An arginine sits in a loop of this MarR family transcriptional regulator from Actinomycetes, and side chains from three helices of an 80-residue minibinder gather around it. The structures and binding effects described here are computed rather than measured, and they may be mistaken.

The target sequence is MTVTAVKVHDIIHDPPLIDVVGATVLVDRLWPRGVAKTQFTPDYWLKDVAPSTELRKWFGHEPARFTEFRERYLAELDAAYSAGSQELHELMSLVESGDVVLVYAAHSRTCNHAIVLEEWLSAPKDGSE

The binder starts as GPKMSLMELMEIFAKKNPEFGKIYNKYAPYFEKKKSAKLYLEFLKELEDNKLDDTFDDFLEEAEEMGYSYADLIDEFLAQ

The two are predicted to dock like this:
Amino acid sequence: MTVTAVKVHDIIHDPPLIDVVGATVLVDRLWPRGVAKTQFTPDYWLKDVAPSTELRKWFGHEPARFTEFRERYLAELDAAYSAGSQELHELMSLVESGDVVLVYAAHSRTCNHAIVLEEWLSAPKDGSE
Amino acid sequence: GPKMSLMELMEIFAKKNPEFGKIYNKYAPYFEKKKSAKLYLEFLKELEDNKLDDTFDDFLEEAEEMGYSYADLIDEFLAQ
Repeated sequence: MTVTAVKVHDIIHDPPLIDVVGATVLVDRLWPRGVAKTQFTPDYWLKDVAPSTELRKWFGHEPARFTEFRERYLAELDAAYSAGSQELHELMSLVESGDVVLVYAAHSRTCNHAIVLEEWLSAPKDGSE
Repeated sequence: GPKMSLMELMEIFAKKNPEFGKIYNKYAPYFEKKKSAKLYLEFLKELEDNKLDDTFDDFLEEAEEMGYSYADLIDEFLAQ
């Protein structure tokens, strides 16, 4: 079972730049501004797993801020998990059931929230009972 | 149901935000006449070129919190 982060524009490219294998999960808070549903319909849209609006705006996709962004987003995910976030637990269930593709619209392939979410999903959850 | 459409809500936002409004008002007459993928993508590109994409995201977040669906709106434009 694998989790991969894939930029939405690689999926909708003509011809497609990637073969999508597994359940597609859009993990952005907002629908991608220039993407029609006919071009891309995710199996799931889990907007509450995305970074808080405050954190996203602070980050502003600035590479120099990515290290701190990562730390703060991981903390948001830990807090949401502990608080019983419905969408986060649904995402974890999907990962346990098969391959998952985390779909994102951010321009950078290396400094975005989906890469951090992928990291969080692969880490052991010590508090799970 | 909601008393106004998402496009009507965007028009109100454009009146409160002059730089966004300048660009919105250039395209709005054409949006009302016919949904067009080309024109909508040009509108989005112009917002980005003028560093107003974050301003548009603020509108979208407010609208989604009010129960509007941007995904449905953009599908009407980009499915053309």

That arginine is the target's Arg33. The binder's Leu44, Phe56, Tyr70 and Ile74 lie against it, while Asp53 and Asp57 pair with its positive charge. The binder's fifth helix follows the surrounding target segment from Trp31 to Lys37, and acidic residues on its fourth helix reach the target's Lys47, Arg56 and Lys57.

The first design makes the edit Ile74Gln in the fifth helix, and predicted affinity is much higher. Isoleucine simply rests against the target's Arg33. Glutamine keeps that contact, adds one with Gly34, and hydrogen bonds to the backbone of Pro32, Gly34 and Val35. An amide can satisfy a loop's exposed backbone groups as a hydrocarbon cannot, which probably explains the gain. Elsewhere, the binder's Asp58 picks up a salt bridge to the target's Arg56, and its Tyr70 loses contact with Trp31. This design becomes the current lead.

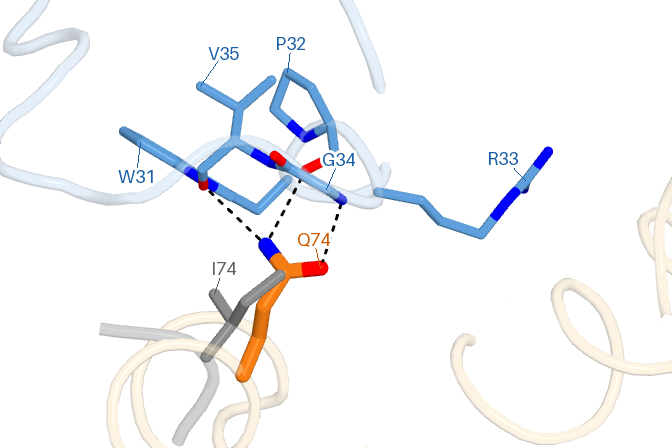
Ile74Gln beside the target's Trp31 to Val35, with the old side chain in gray, the new one in orange and target residues in blue. Here and below, any dashes link polar atoms that lie close in one sampled model; only those that persist from model to model count as bonds in the text.

Ala71Gly, on the same helix, lowers predicted affinity relative to the current lead. The alanine methyl sits against the target's Trp31, whereas glycine only grazes Trp31 and Lys37. Losing that small nonpolar contact is a likely cost, and glycine's flexibility may also loosen the helix.

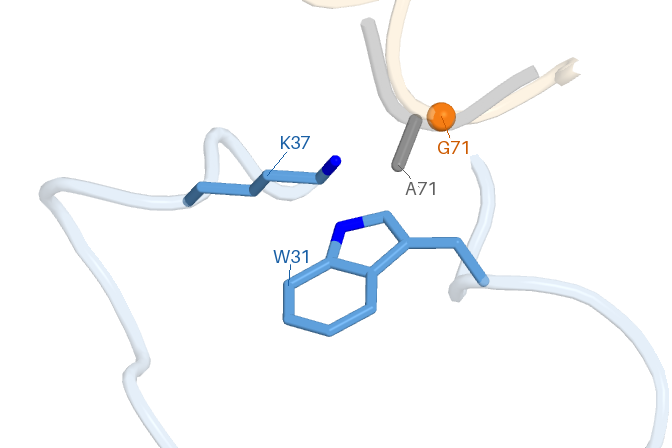
Ala71Gly with the target's Trp31 and Lys37.

With Leu41Tyr in the third helix, predicted affinity is lower. Leucine just brushes the target's Gly34, while tyrosine presses against it and hydrogen bonds to its backbone. The binder's Glu62 also gains a salt bridge to the target's Lys57. These contacts look favorable, so they do not explain the decline.

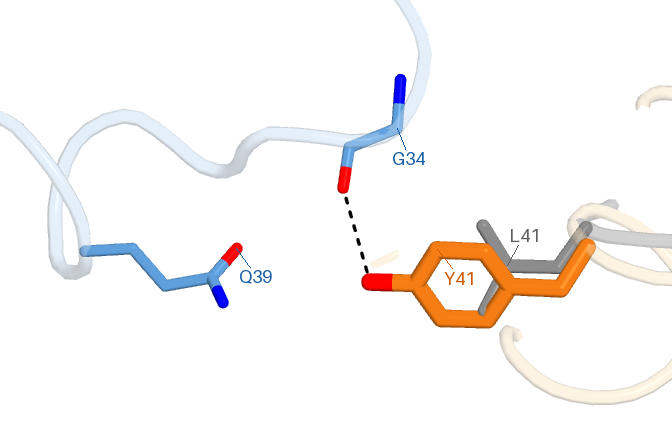
Leu41Tyr near the target's Gly34 and Gln39.

Phe56Tyr adds a hydroxyl to a ring in the fourth helix, and predicted affinity is far lower. Both rings lie against the target's Arg33, so the contacts offer no clear cause. One possibility is that the hydroxyl enters a snug space where it has neither room nor a hydrogen bonding partner.

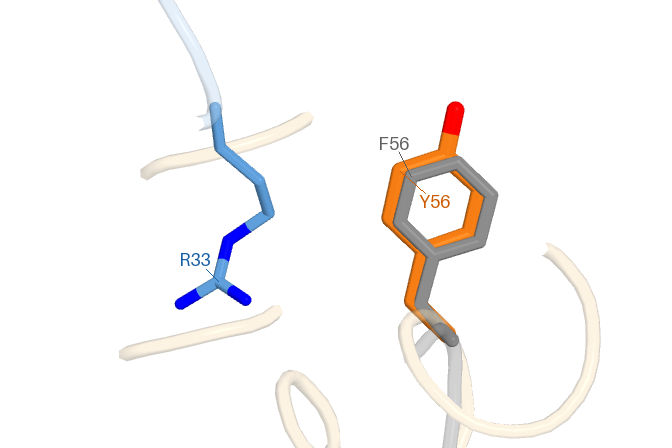
Phe56Tyr beside the target's Arg33.

Asp53Gln, also in the fourth helix, leaves predicted affinity about the same. Aspartate forms a salt bridge with the target's Arg33, and neutral glutamine leans on the arginine instead. The charge appears dispensable, perhaps because the binder's Asp57 already supplies a partner for Arg33. The current lead keeps its aspartate.

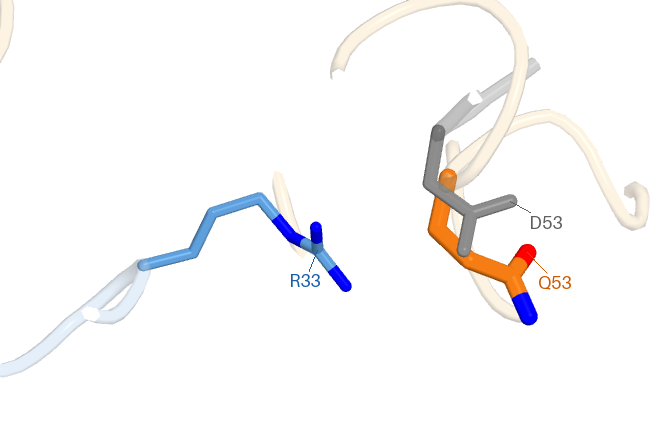
Asp53Gln with the target's Arg33.

Gln74Phe makes predicted affinity much lower. Glutamine's hydrogen bonds to the backbone of the target's Pro32, Gly34 and Val35 disappear, and phenylalanine finds no lasting contact to replace them. The binder's Asp58 also loses its salt bridge to the target's Arg56. Some new packing appears elsewhere, but the result supports the idea that this loop needs a polar partner at position 74.

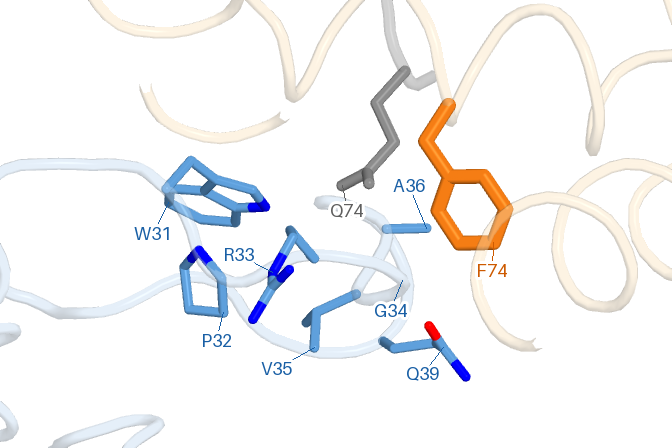
Gln74Phe alongside the target's Trp31 to Ala36 and Gln39.

Shortening a third-helix side chain with Leu41Ala gives lower predicted affinity. Leucine's glancing touch on the target's Gly34 is gone, and alanine makes no consistent contact with the target. Since both a larger and a smaller residue fare worse here, leucine may fill the space particularly well or help support the binder's own fold.

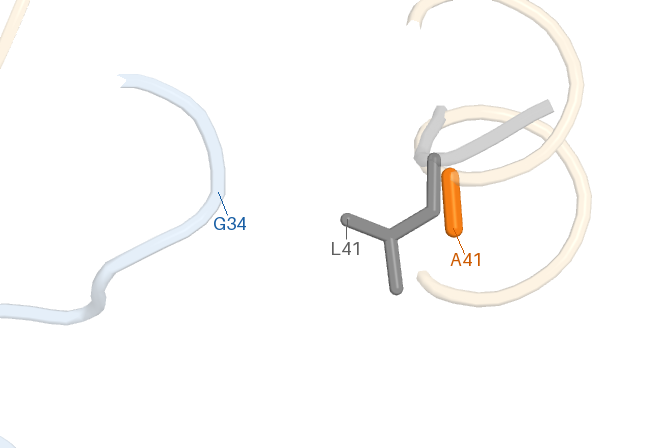
Leu41Ala near the target's Gly34.

One turn along that helix, Leu44Met sends predicted affinity sharply lower. Methionine lies against the target's Arg33 as leucine does, and the only contact lost is between the binder's Glu61 and the target's Arg29. That hardly accounts for so large an effect. Branched leucine may give the arginine a firmer wall than flexible methionine does.

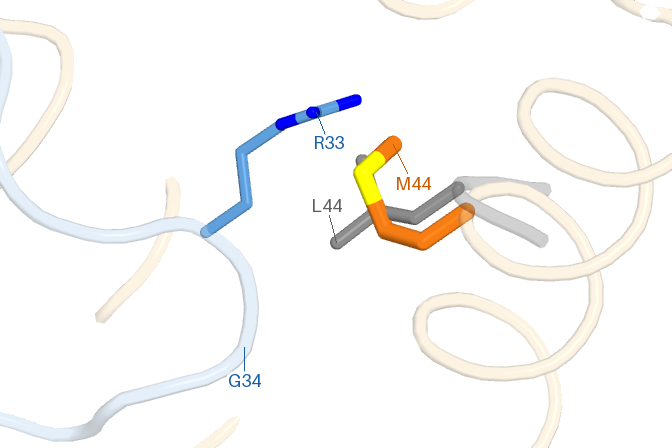
Leu44Met with the target's Arg33 and Gly34.

Leu44Trp puts a large ring at the same position, and predicted affinity is lower than for the current lead. Tryptophan still meets the target's Arg33, but the binder's Phe56 and Tyr70 both lose touch with that arginine. The indole seems to disturb the arrangement around it. Bulk cannot be the whole story at position 44, however, because the smaller methionine costs more.

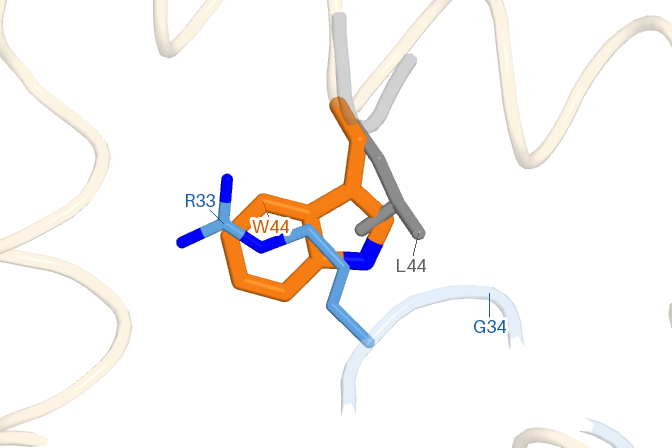
Leu44Trp with the target's Arg33 and Gly34.

Reversing a charge with Asp53Arg lowers predicted affinity. The salt bridge to the target's Arg33 gives way to two positive side chains in close contact. The new arginine also touches and hydrogen bonds to the target's His107, apparently without making up the difference. Because neutral glutamine is tolerated here, repulsion is a likelier cause than the missing salt bridge.

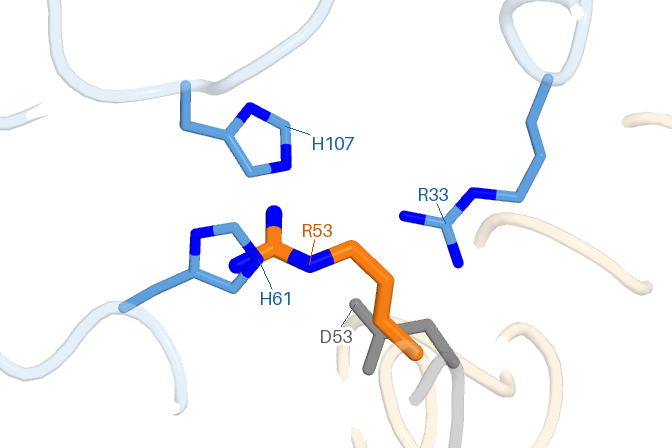
Asp53Arg among the target's Arg33, His61 and His107.

Tyr70Ser, in the fifth helix, yields higher predicted affinity. Tyrosine rests on the target's Arg33, while serine gives up that contact and hydrogen bonds to the backbone of Trp31. The binder's Leu41 now settles against the target's Gly34, and its Ala71 against Lys37, although Gln74 loses its bond to the target's Val35. A small polar side chain plausibly lets the helix sit more closely along the loop. The current lead now carries Tyr70Ser/Ile74Gln.

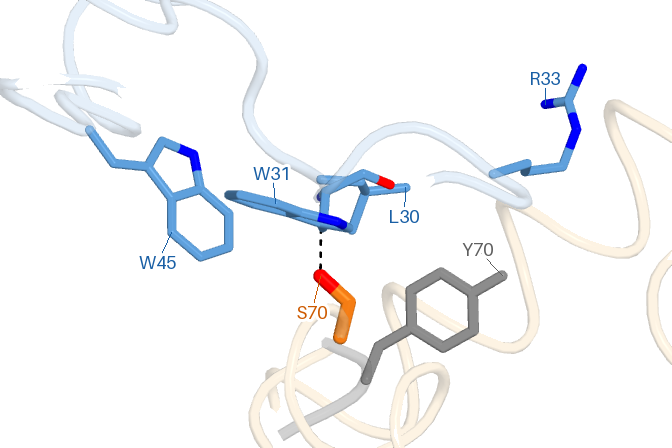
Tyr70Ser with the target's Leu30, Trp31, Arg33 and Trp45.

On this background, Asp53Met leaves predicted affinity essentially unchanged. Methionine trades the salt bridge with the target's Arg33 for nonpolar contact with the same residue. As with glutamine, an uncharged side chain seems to serve about as well as the acid. The edit is not carried forward.

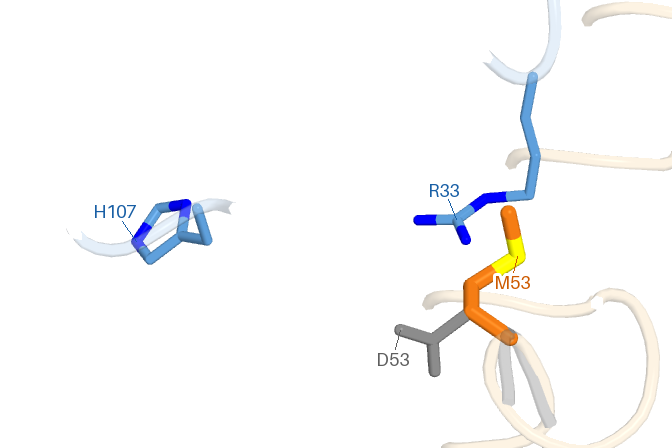
Asp53Met beside the target's Arg33 and His107.

When Gln74Phe is made with Ser70 in place, predicted affinity is far lower. In the current lead, glutamine hydrogen bonds to the backbone of the target's Trp31, Pro32 and Gly34. This time phenylalanine does find a surface, along the target's Gly34, Val35 and Ala36, but its ring cannot replace those bonds. The binder's Asp75 also swaps its backbone hydrogen bond with the target's Lys37 for a salt bridge. Nonpolar contact looks like a poor substitute for the amide.

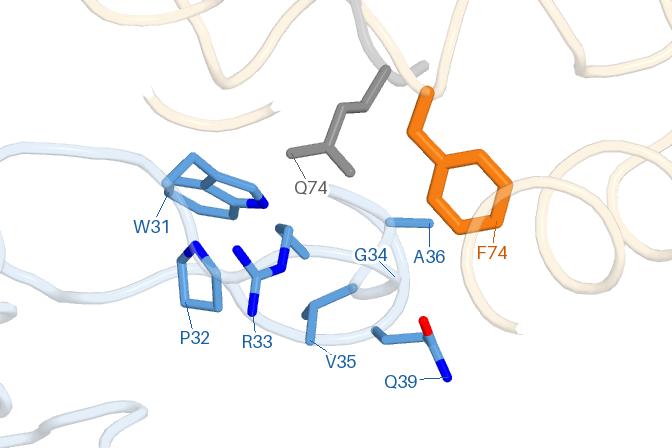
Gln74Phe in the Ser70 binder, with the target's Trp31 to Ala36 and Gln39.

Glu61Leu, in the fourth helix, makes little difference to predicted affinity. Glutamate hydrogen bonds to the target's Thr53 and pairs with Arg56, whereas leucine nestles against Arg29, Leu30 and Thr53. The binder's Glu64 gains a salt bridge to the target's Arg29. The new contacts may roughly offset the old, and the current lead stays as it is.

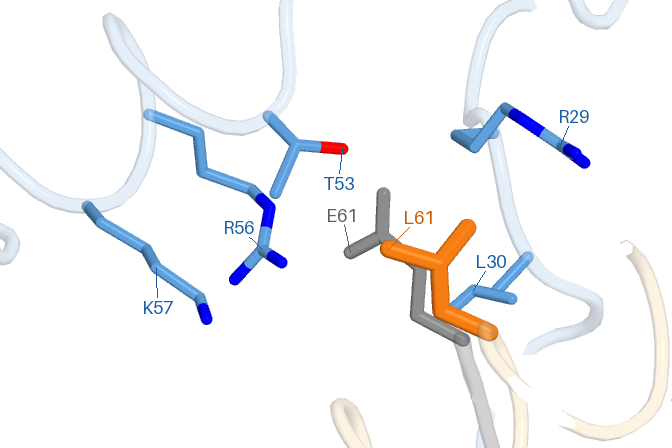
Glu61Leu among the target's Arg29, Leu30, Thr53, Arg56 and Lys57.

After Asp58Ser, on the same helix, predicted affinity holds about level. Aspartate forms salt bridges with the target's Arg56 and Lys57, and serine offers only a hydrogen bond to Lys57. The binder's Glu61 also loses its hydrogen bond to the target's Thr53. Charge pairs open to water often bring little net benefit, which may be the case here. Asp58 is retained.

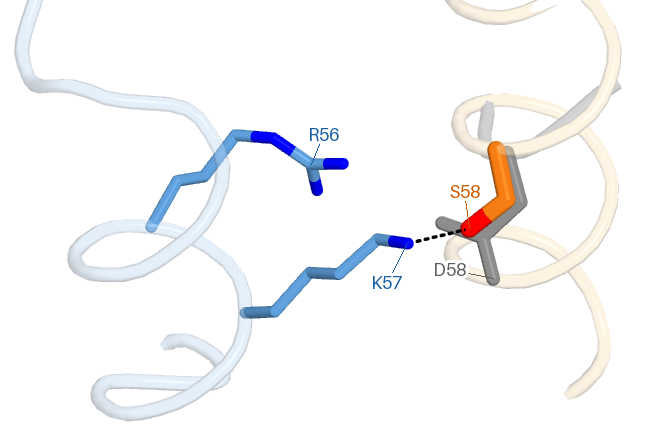
Asp58Ser with the target's Arg56 and Lys57.

The Ser70Leu design has much lower predicted affinity. Leucine touches the target's Trp31 but cannot make serine's hydrogen bond to its backbone. The binder's Leu41 and Leu60 also come away from the target's Gly34 and Leu30, respectively. Together with the tyrosine result, this suggests that position 70 favors a small hydrogen bonding residue, though these edits do not separate size from bonding.

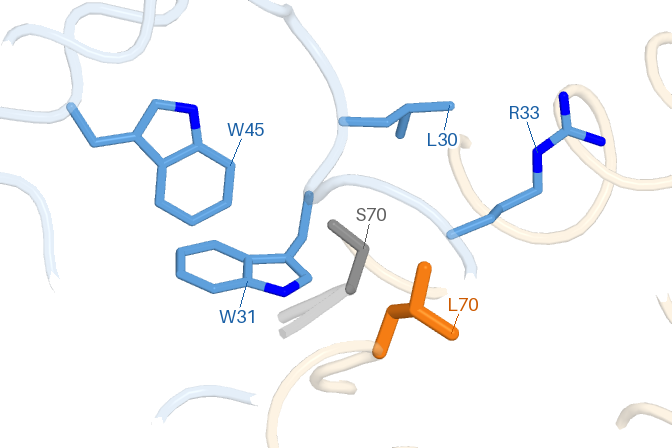
Ser70Leu with the target's Leu30, Trp31, Arg33 and Trp45.

Glu46Ala, in the third helix, has no appreciable effect on predicted affinity. Neither side chain stays in contact with the target, and both suit a helix, so there is probably little to gain or lose. The current lead keeps Glu46.

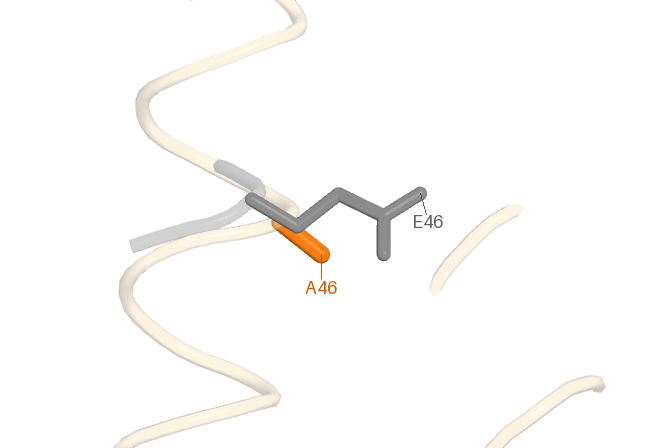
Glu46Ala, with no target residue near enough to be drawn.

With Glu61Tyr, predicted affinity is again about the same. Glutamate's hydrogen bond to the target's Thr53 and its salt bridge to Arg56 are replaced by a ring lying against Arg29, Leu30 and Thr53. Leucine reaches the same patch, which seems to accept polar bonds or nonpolar cover about equally. The edit is not kept.

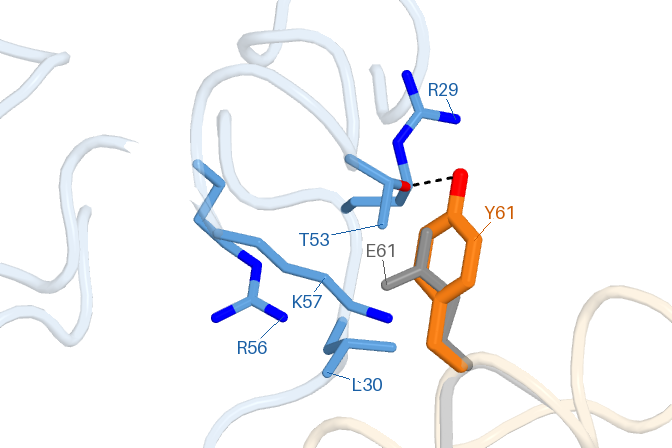
Glu61Tyr among the target's Arg29, Leu30, Thr53, Arg56 and Lys57.

The best design overall is Tyr70Ser/Ile74Gln, with much higher predicted affinity than the starting binder and a confidently modelled interface.

Its sequence is GPKMSLMELMEIFAKKNPEFGKIYNKYAPYFEKKKSAKLYLEFLKELEDNKLDDTFDDFLEEAEEMGYSSADLQDEFLAQ

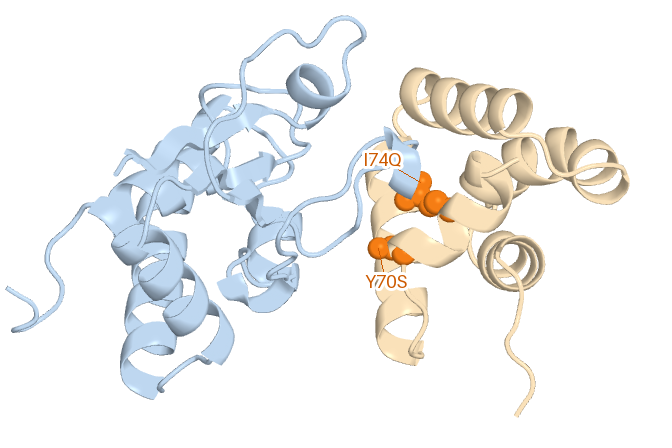
The whole final complex, with the target in pale blue, the binder in pale orange and the Tyr70Ser/Ile74Gln side chains as orange spheres.

The predictions favor, above all, a binder that hydrogen bonds to the backbone of the target loop around Arg33. Glutamine at binder position 74 and serine at 70 do this, and larger, more hydrophobic replacements at either position make predicted affinity much lower. Between them, the binder's Ala71 suits the target's Trp31 better than glycine does.

Around the arginine itself, the models prefer particular nonpolar shapes: leucine at binder position 44 and phenylalanine at 56, with leucine at 41 beside the target's Gly34. Even the conservative edits Leu44Met and Phe56Tyr are costly. The binder's Asp57 pairs with the arginine, though no edit tests its importance. Position 53 can be acidic or neutral, but a positive charge there is best avoided.

Binder positions 58 and 61 are more forgiving, each giving up salt bridges with little predicted effect, and position 46, off the interface, accepts alanine. For this target, the predictions favor keeping the close fit around Arg33 and offering the neighboring backbone polar side chains of suitable length.